Tuning a minibinder against a secreted glycoprotein from Halobacteria

A lone histidine sits amid the strands of this site on a secreted Halobacteria glycoprotein, with a few hydrophobic side chains and many acidic ones around it. The binder, 64 residues long, meets it with two helices. All structures and outcomes here are computed, and none has been tested experimentally.

Target: MSHDFTRRNVLTMVAASSATALSGCGYIAGDDDDLVIANNRQEEVSVELELTSESDEELFADTVSPSPDSEATEDDVLPSSGTVTLTATVGEDLSNTESFEVNEATSLHIDIEDTIAFEKL

Starting binder: PPPPGPVSMRYMRMLQRQIAKAAREAAEGGGGAAAEAAERLRRLQRKLRRFLRKIRRNNYKLLN

Predicted structure:
Amino acid sequence: MSHDFTRRNVLTMVAASSATALSGCGYIAGDDDDLVIANNRQEEVSVELELTSESDEELFADTVSPSPDSEATEDDVLPSSGTVTLTATVGEDLSNTESFEVNEATSLHIDIEDTIAFEKL
Amino acid sequence: PPPPGPVSMRYMRMLQRQIAKAAREAAEGGGGAAAEAAERLRRLQRKLRRFLRKIRRNNYKLLN
């Protein structure tokens, strides 16, 4: 009597659920996103993010990995006022650094395709 | 405030593509996969509405 069907079902659930659910769940945030990192490529991208103050104090640093044609978000990383410098890096060859004056309502959008572009909202 | 820039427009189009994909999967998928896609569709629609509201709010400051 063979019971291999149970093992097969478990492997299918673990592989699909672990890879997709963890990535999706980790980057589905609420309404008040300080950073939005949109991956406009057709493969997962690892994006190194660094946010510093005018005095070069690190405010935020992390690596996010948005799925293809999807986004990652971060909340509660911007100060309520002042100037910040945002650096985003993909691999060894692609990076962008730009400074923004921010306030309580500011959202910084990062677009990743063949270049890295920023836009303040 | 100025109209949405190229980054914002590309993000809006990304959300619209994700919504179309989720709607297709919800309509064509079976059982649990269709339910998961329908839930994703609702989340994406909320996300798009919030994004459009932020853009409209910036534009509406010129009307006051």
């Amino acid at each position: 009597m063979s019971h291999d069907f149970t093992r097969r079902n478990v492997l299918t659930m673990v592989a699909a659920s672990s890879a997709t659910a963890l990535s999706g769940c980790g980057y589905i945030a609420g309404d008040d996103d300080d950073l939005v990192i949109a991956n406009n490529r057709q493969e997962e991208v690892s994006v190194e993010l660094e946010l510093t103050s005018e005095s070069d104090e690190e405010l935020f640093a992390d690596t996010v990995s948005p799925s293809p044609d999807s986004e990652a978000t971060e909340d509660d990383v911007l100060p309520s006022s002042g100037t910040v410098t945002l650096t985003a890096t993909v691999g060894e060859d692609l990076s962008n650094t730009e400074s923004f004056e921010v306030n309580e309502a500011t959202s910084l959008h990062i677009d990743i395709e063949d270049t890295i572009a920023f836009e303040k909202l | 405030p100025p109209p949405p820039g190229p980054v914002s427009m590309r993000y809006m189009r990304m959300l619209q593509r994700q919504i179309a994909k989720a709607a297709r999967e919800a309509a064509e998928g079976g059982g649990g996969a269709a339910a998961e896609a329908a839930e994703r569709l609702r989340r994406l629609q909320r996300k798009l509405r919030r994004f459009l509201r932020k853009i409209r709010r910036n534009n509406y400051k010129l009307l006051n």

Each variant is built on, and compared with, the best design so far, which I call the template. Substitutions always refer to the binder.

1. V7H and Q18N both fall in helix 1. V7 rests against target H109, D111, A117 and E119, while Q18 hydrogen-bonds to the backbone of target D69. Binding-wise, the variant is predicted to be severely impaired. No reliable pose emerges. Histidine may crowd the valine's spot, or the shorter asparagine may miss D69.

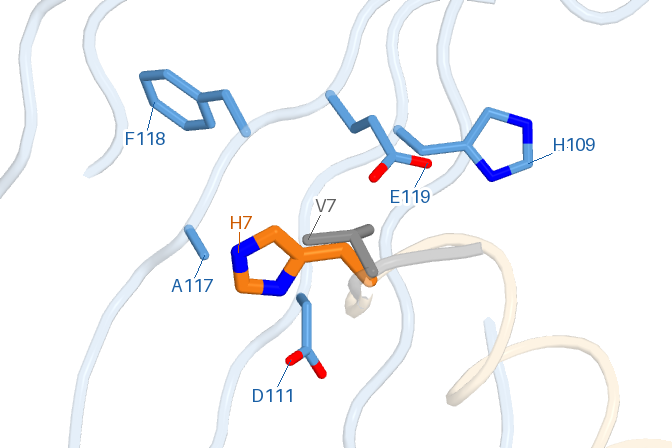
V7H laid onto the template's pose near target H109, D111, A117 and E119, with the old side chain gray, the new one orange and target residues blue. Only one of the repeated predictions is pictured each time, with dashes for its possible hydrogen bonds; the text goes by what most predictions agree on, which may be fewer bonds.

2. M14R replaces a helix 1 methionine lying across target A38, N40, D69 and S70, and R50H replaces a helix 2 arginine salt-bridged to target D31. What the pair does to predicted binding is reduce it sharply. The binder cannot be placed with confidence. Burying a charge at 14 or giving one up at 50 could each be responsible.

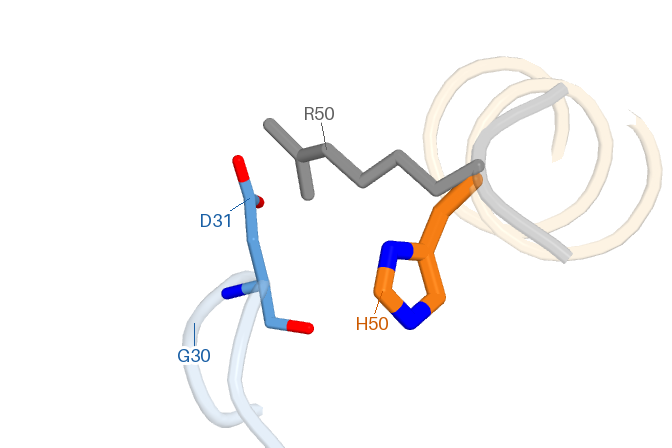
R50H overlaid on the template's pose, beside target G30 and D31.

3. N58V changes a helix 2 residue that only grazes target L121. Carrying it, the binder is predicted to bind far worse than the template. Its placement becomes uncertain, which so faint a contact does not explain.

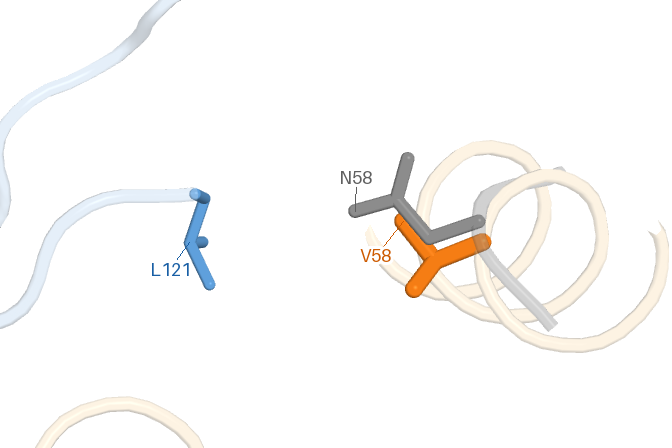
N58V overlaid on the template's pose, near target L121.

4. K54S shortens a helix 2 lysine that hydrogen-bonds to the backbone of target A105 and leans on L121. Owing to K54S, the modelled complex weakens greatly. There is no dependable pose. Serine is probably too short for either job, and it removes a positive charge facing an acidic target.

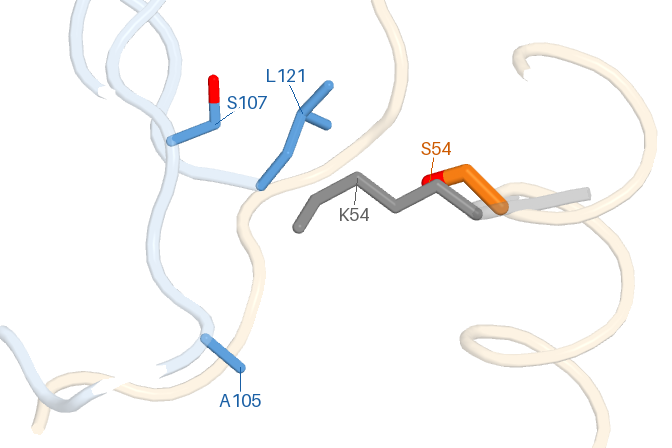
K54S overlaid on the template's pose, with target A105, S107 and L121.

5. P4L alters a loop residue with no lasting target contact, and Q18R replaces the glutamine bonded to target D69's backbone. Set against the template, the variant's predicted binding is superior. L4 stays off the target, while R18 keeps the backbone bond, contacts and hydrogen-bonds to S70, and forms a salt bridge with E71. The pose shifts, and binder R50 and K54 gain salt bridges to target D33 and D32, respectively. Arginine's reach and charge are the likelier cause, though the pair is not separated here. Both substitutions enter the template.

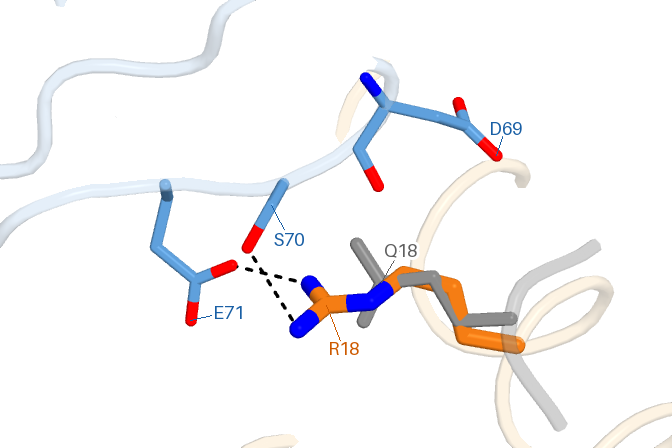
Q18R beside target D69, S70 and E71.

6. R10F removes a helix 1 arginine that touches target N40 and pairs with D111 and E113. K54N removes the lysine now engaging target D32, A105, S107 and L121. Binding-wise, the variant is expected to be badly impaired. No convincing pose is found. Each substitution forfeits a salt bridge, and shortening K54 has already proved costly alone, so the share due to R10F is unknown.

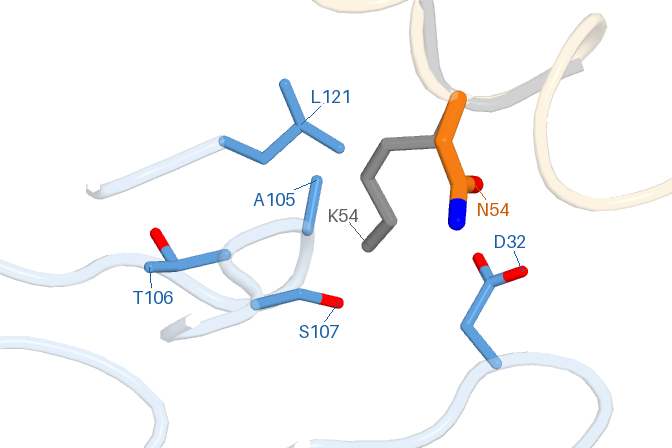
K54N overlaid on the template's pose, among target D32, A105, T106, S107 and L121.

7. G5S adds a side chain in the loop before helix 1, where glycine just brushes target E119. What it does to computed binding is improve it. S5 hydrogen-bonds to E119, although binder V7 loses its contact with target H109 and its backbone bond to E119, and binder R50 lets go of target D33. The new bond, perhaps helped by a stiffer loop, seems to outweigh those losses. G5S joins the template.

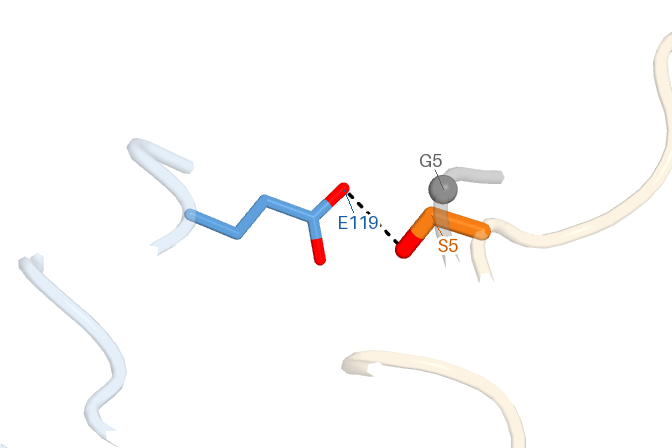
G5S next to target E119.

8. R50L and I55F both sit in helix 2, where R50 now only skims target G30 and I55 rests on target L121. Carrying them, the binder is modelled as binding much worse than the template. L50 hardly reaches target D31, and F55 holds no steady contact. Binder R18 also loses its salt bridge to target E71, and binder N58 leaves L121. Phenylalanine may fit poorly, and leucine offers the acidic loop no charge.

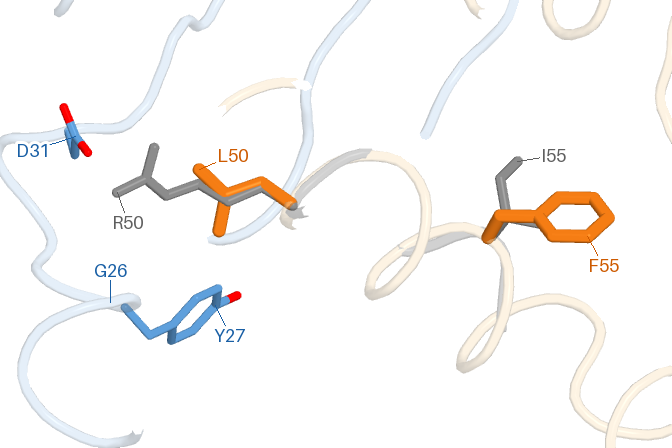
R50L and I55F, with the old binder laid onto the new pose, near target G26, Y27 and D31.

9. P6R and Y11R put two arginines into helix 1. P6 has only a glancing contact with target D111, whereas Y11 lies against target V36, E71 and H109 and hydrogen-bonds to E71. Owing to the pair, the predicted complex weakens drastically. The pose is unresolved. I suspect the lost aromatic ring, although proline may also help start the helix. Extra positive charge is evidently not enough by itself.

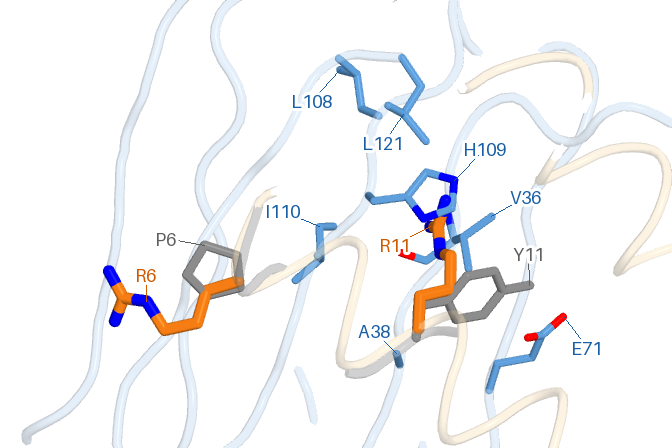
Y11R and P6R overlaid on the template's pose, with target V36, A38, E71, H109 and L121.

10. S8L replaces a helix 1 serine that hydrogen-bonds to target E119 through both backbone and side chain. Set against the template, its predicted binding is about the same. L8 nestles against target H109, E119 and L121, and binder Y60 gains a hydrogen bond to E119 and contact with L121, while binder S5 loses its bond to E119. This looks like an even trade of polar bonding for packing. The template keeps S8.

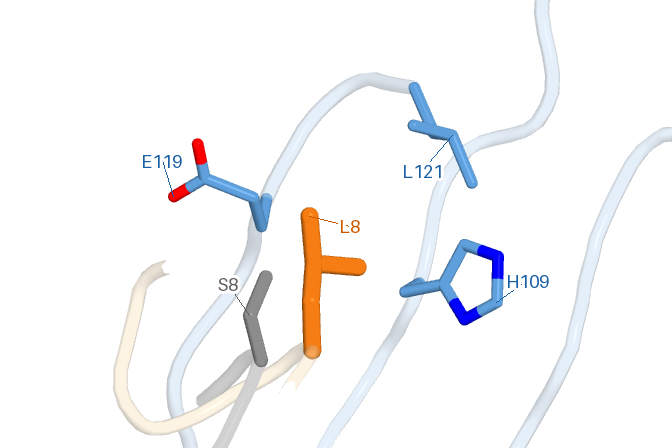
S8L against target H109, E119 and L121.

11. K47Y and F51D change two helix 2 residues: K47 forms a salt bridge with target E71, and F51 covers target H109 and L121. Binding-wise, the variant is computed to be heavily impaired. No trustworthy pose remains. Tyrosine cannot replace the charge, and aspartate brings negative charge to a hydrophobic contact on an acidic surface. Either could suffice.

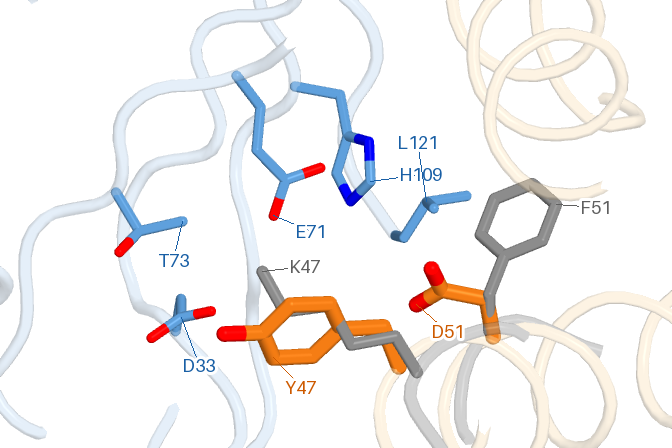
K47Y and F51D overlaid on the template's pose, near target D33, E71, H109 and L121.

12. P6Y replaces the proline at the fringe of target D111, and F51L the ring over target H109 and L121. What they do to predicted binding is reduce it steeply. The binding geometry is uncertain. Leucine is hydrophobic but may not cover what a flat ring does, although the proline's loss clouds that reading.

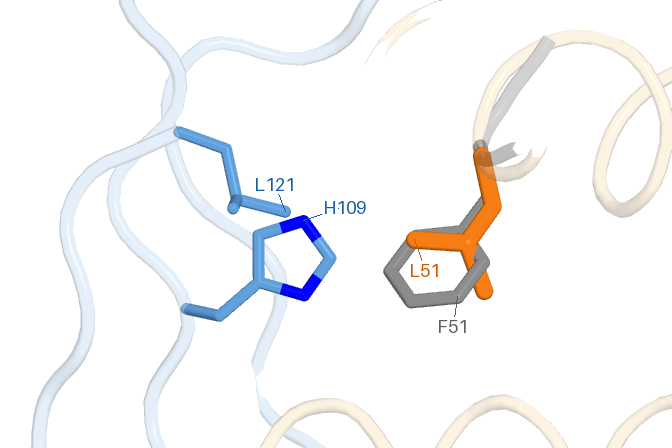
F51L overlaid on the template's pose, by target H109 and L121.

13. L4P restores proline at a loop position with no stable contact, and S8L again replaces the serine bonded to target E119. Carrying both, the binder is expected to bind much like the template. P4 stays clear, L8 again meets target H109, E119 and L121, and binder S5 and V7 pick up contacts with E119 and H109, respectively. Since S8L alone is also neutral, position 4 seems to matter little, which points to Q18R in variant 5. Neither substitution is kept.

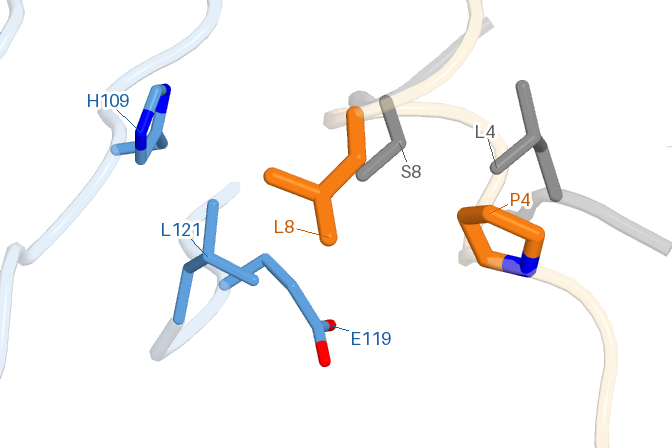
S8L and L4P, with target H109, E119 and L121.

14. K47R swaps the lysine paired with target E71, and R53I alters a helix 2 residue with no persistent target contact. Owing to the two, the modelled complex weakens markedly. No pose is well supported, and the contacts do not say why. Arginine's bulkier tip might not fit at 47, or isoleucine might disturb the helix while lowering its positive charge.

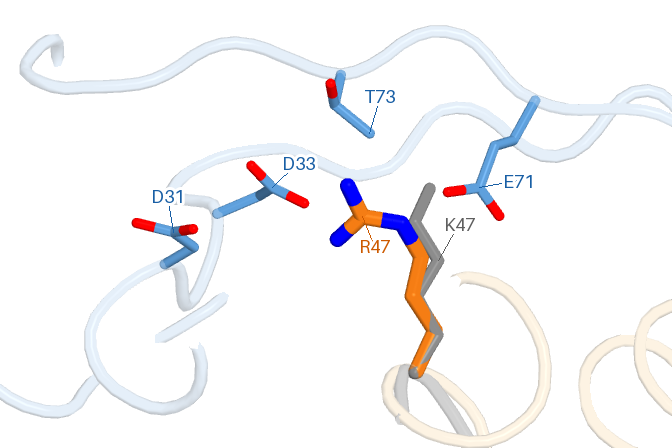
K47R overlaid on the template's pose, near target D31, D33, E71 and T73.

15. R50K replaces the arginine skimming target G30, and N58V returns, this time with N58 resting against target L121. Set against the template, the variant's predicted binding is superior. K50 lies along target D31, hydrogen-bonds to its backbone and forms a salt bridge with D33, while V58 keeps the L121 contact. N58V fares very badly in variant 3, so either lysine compensates or valine suits the shifted pose. Both substitutions enter the template.

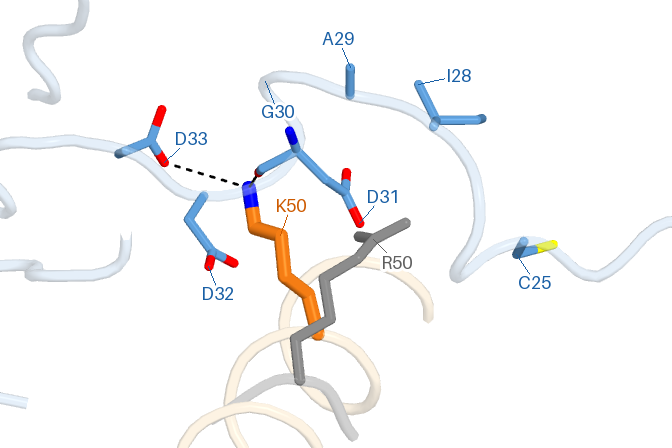
R50K beside the target loop that includes G30, D31, D32 and D33.

16. Y11M replaces the tyrosine that touches target V36 and H109 and hydrogen-bonds to E71. Binding-wise, the variant is predicted to be greatly impaired. The binder has no clear placement. Because this substitution stands alone, it suggests that a flexible hydrophobic chain cannot stand in for the ring, the hydroxyl or both.

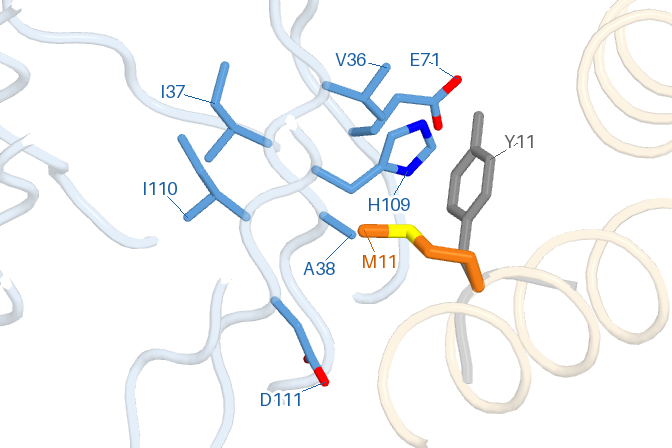
Y11M overlaid on the template's pose, among target V36, A38, E71, H109 and D111.

17. M14S shrinks the methionine spanning target A38, D69 and S70, and F51I replaces the ring on target H109 and L121. What they do to computed binding is reduce it severely. No credible pose results. Both probably strip away packing surface, and their effects cannot be separated.

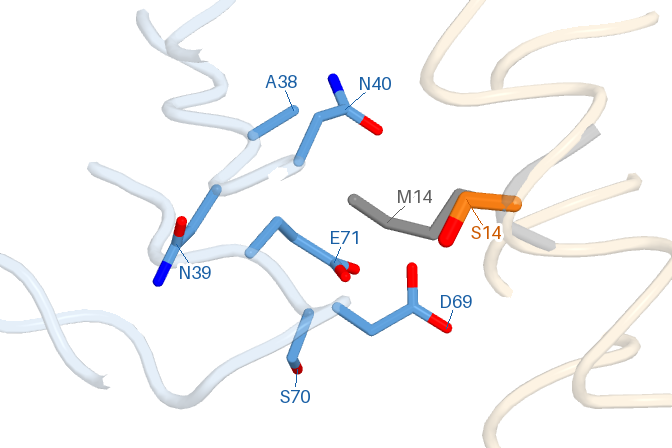
M14S overlaid on the template's pose, near target A38, N40, D69, S70 and E71.

The best design overall is variant 15, which carries P4L, G5S, Q18R, R50K and N58V. It is predicted to bind far better than the starting design, with a confidently modelled interface.

Final binder: PPPLSPVSMRYMRMLQRRIAKAAREAAEGGGGAAAEAAERLRRLQRKLRKFLRKIRRVNYKLLN

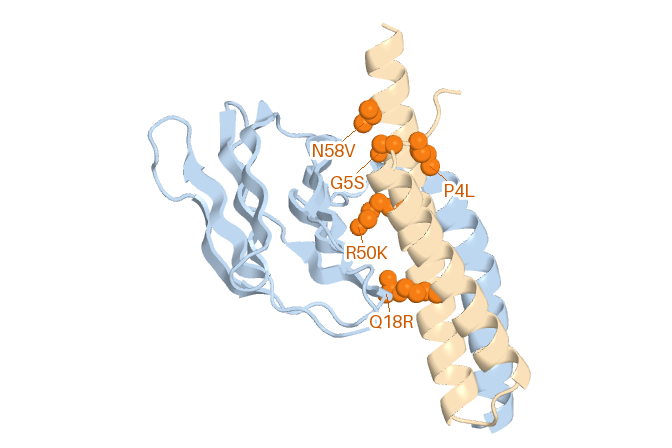
The whole final complex, with the target pale blue, the binder pale orange and side chains that differ from the start as orange spheres.

For this target, the predictions favor aromatic packing around its H109, supplied by binder Y11 and F51. The case for tyrosine is direct, while F51 is only ever changed alongside another residue. Binder V7 and M14 extend the packing across the strands, and I55 and V58 cover target L121.

Around that center, they favor long, positive side chains that reach particular acids: binder R10 to target D111, R17 to D69, R18 and K47 to E71, K50 to D33, and K54 and R57 to D32. A serine at binder position 5 helps, apparently by bonding to target E119. Position 8 accepts serine or leucine, and position 4 proline or leucine.

The predictions argue against shortening K54 or replacing Y11 and, less directly, against putting charged or smaller residues at 14 and 51. Avoid assuming that a result transfers between templates, since N58V appears in both a large predicted loss and the best design.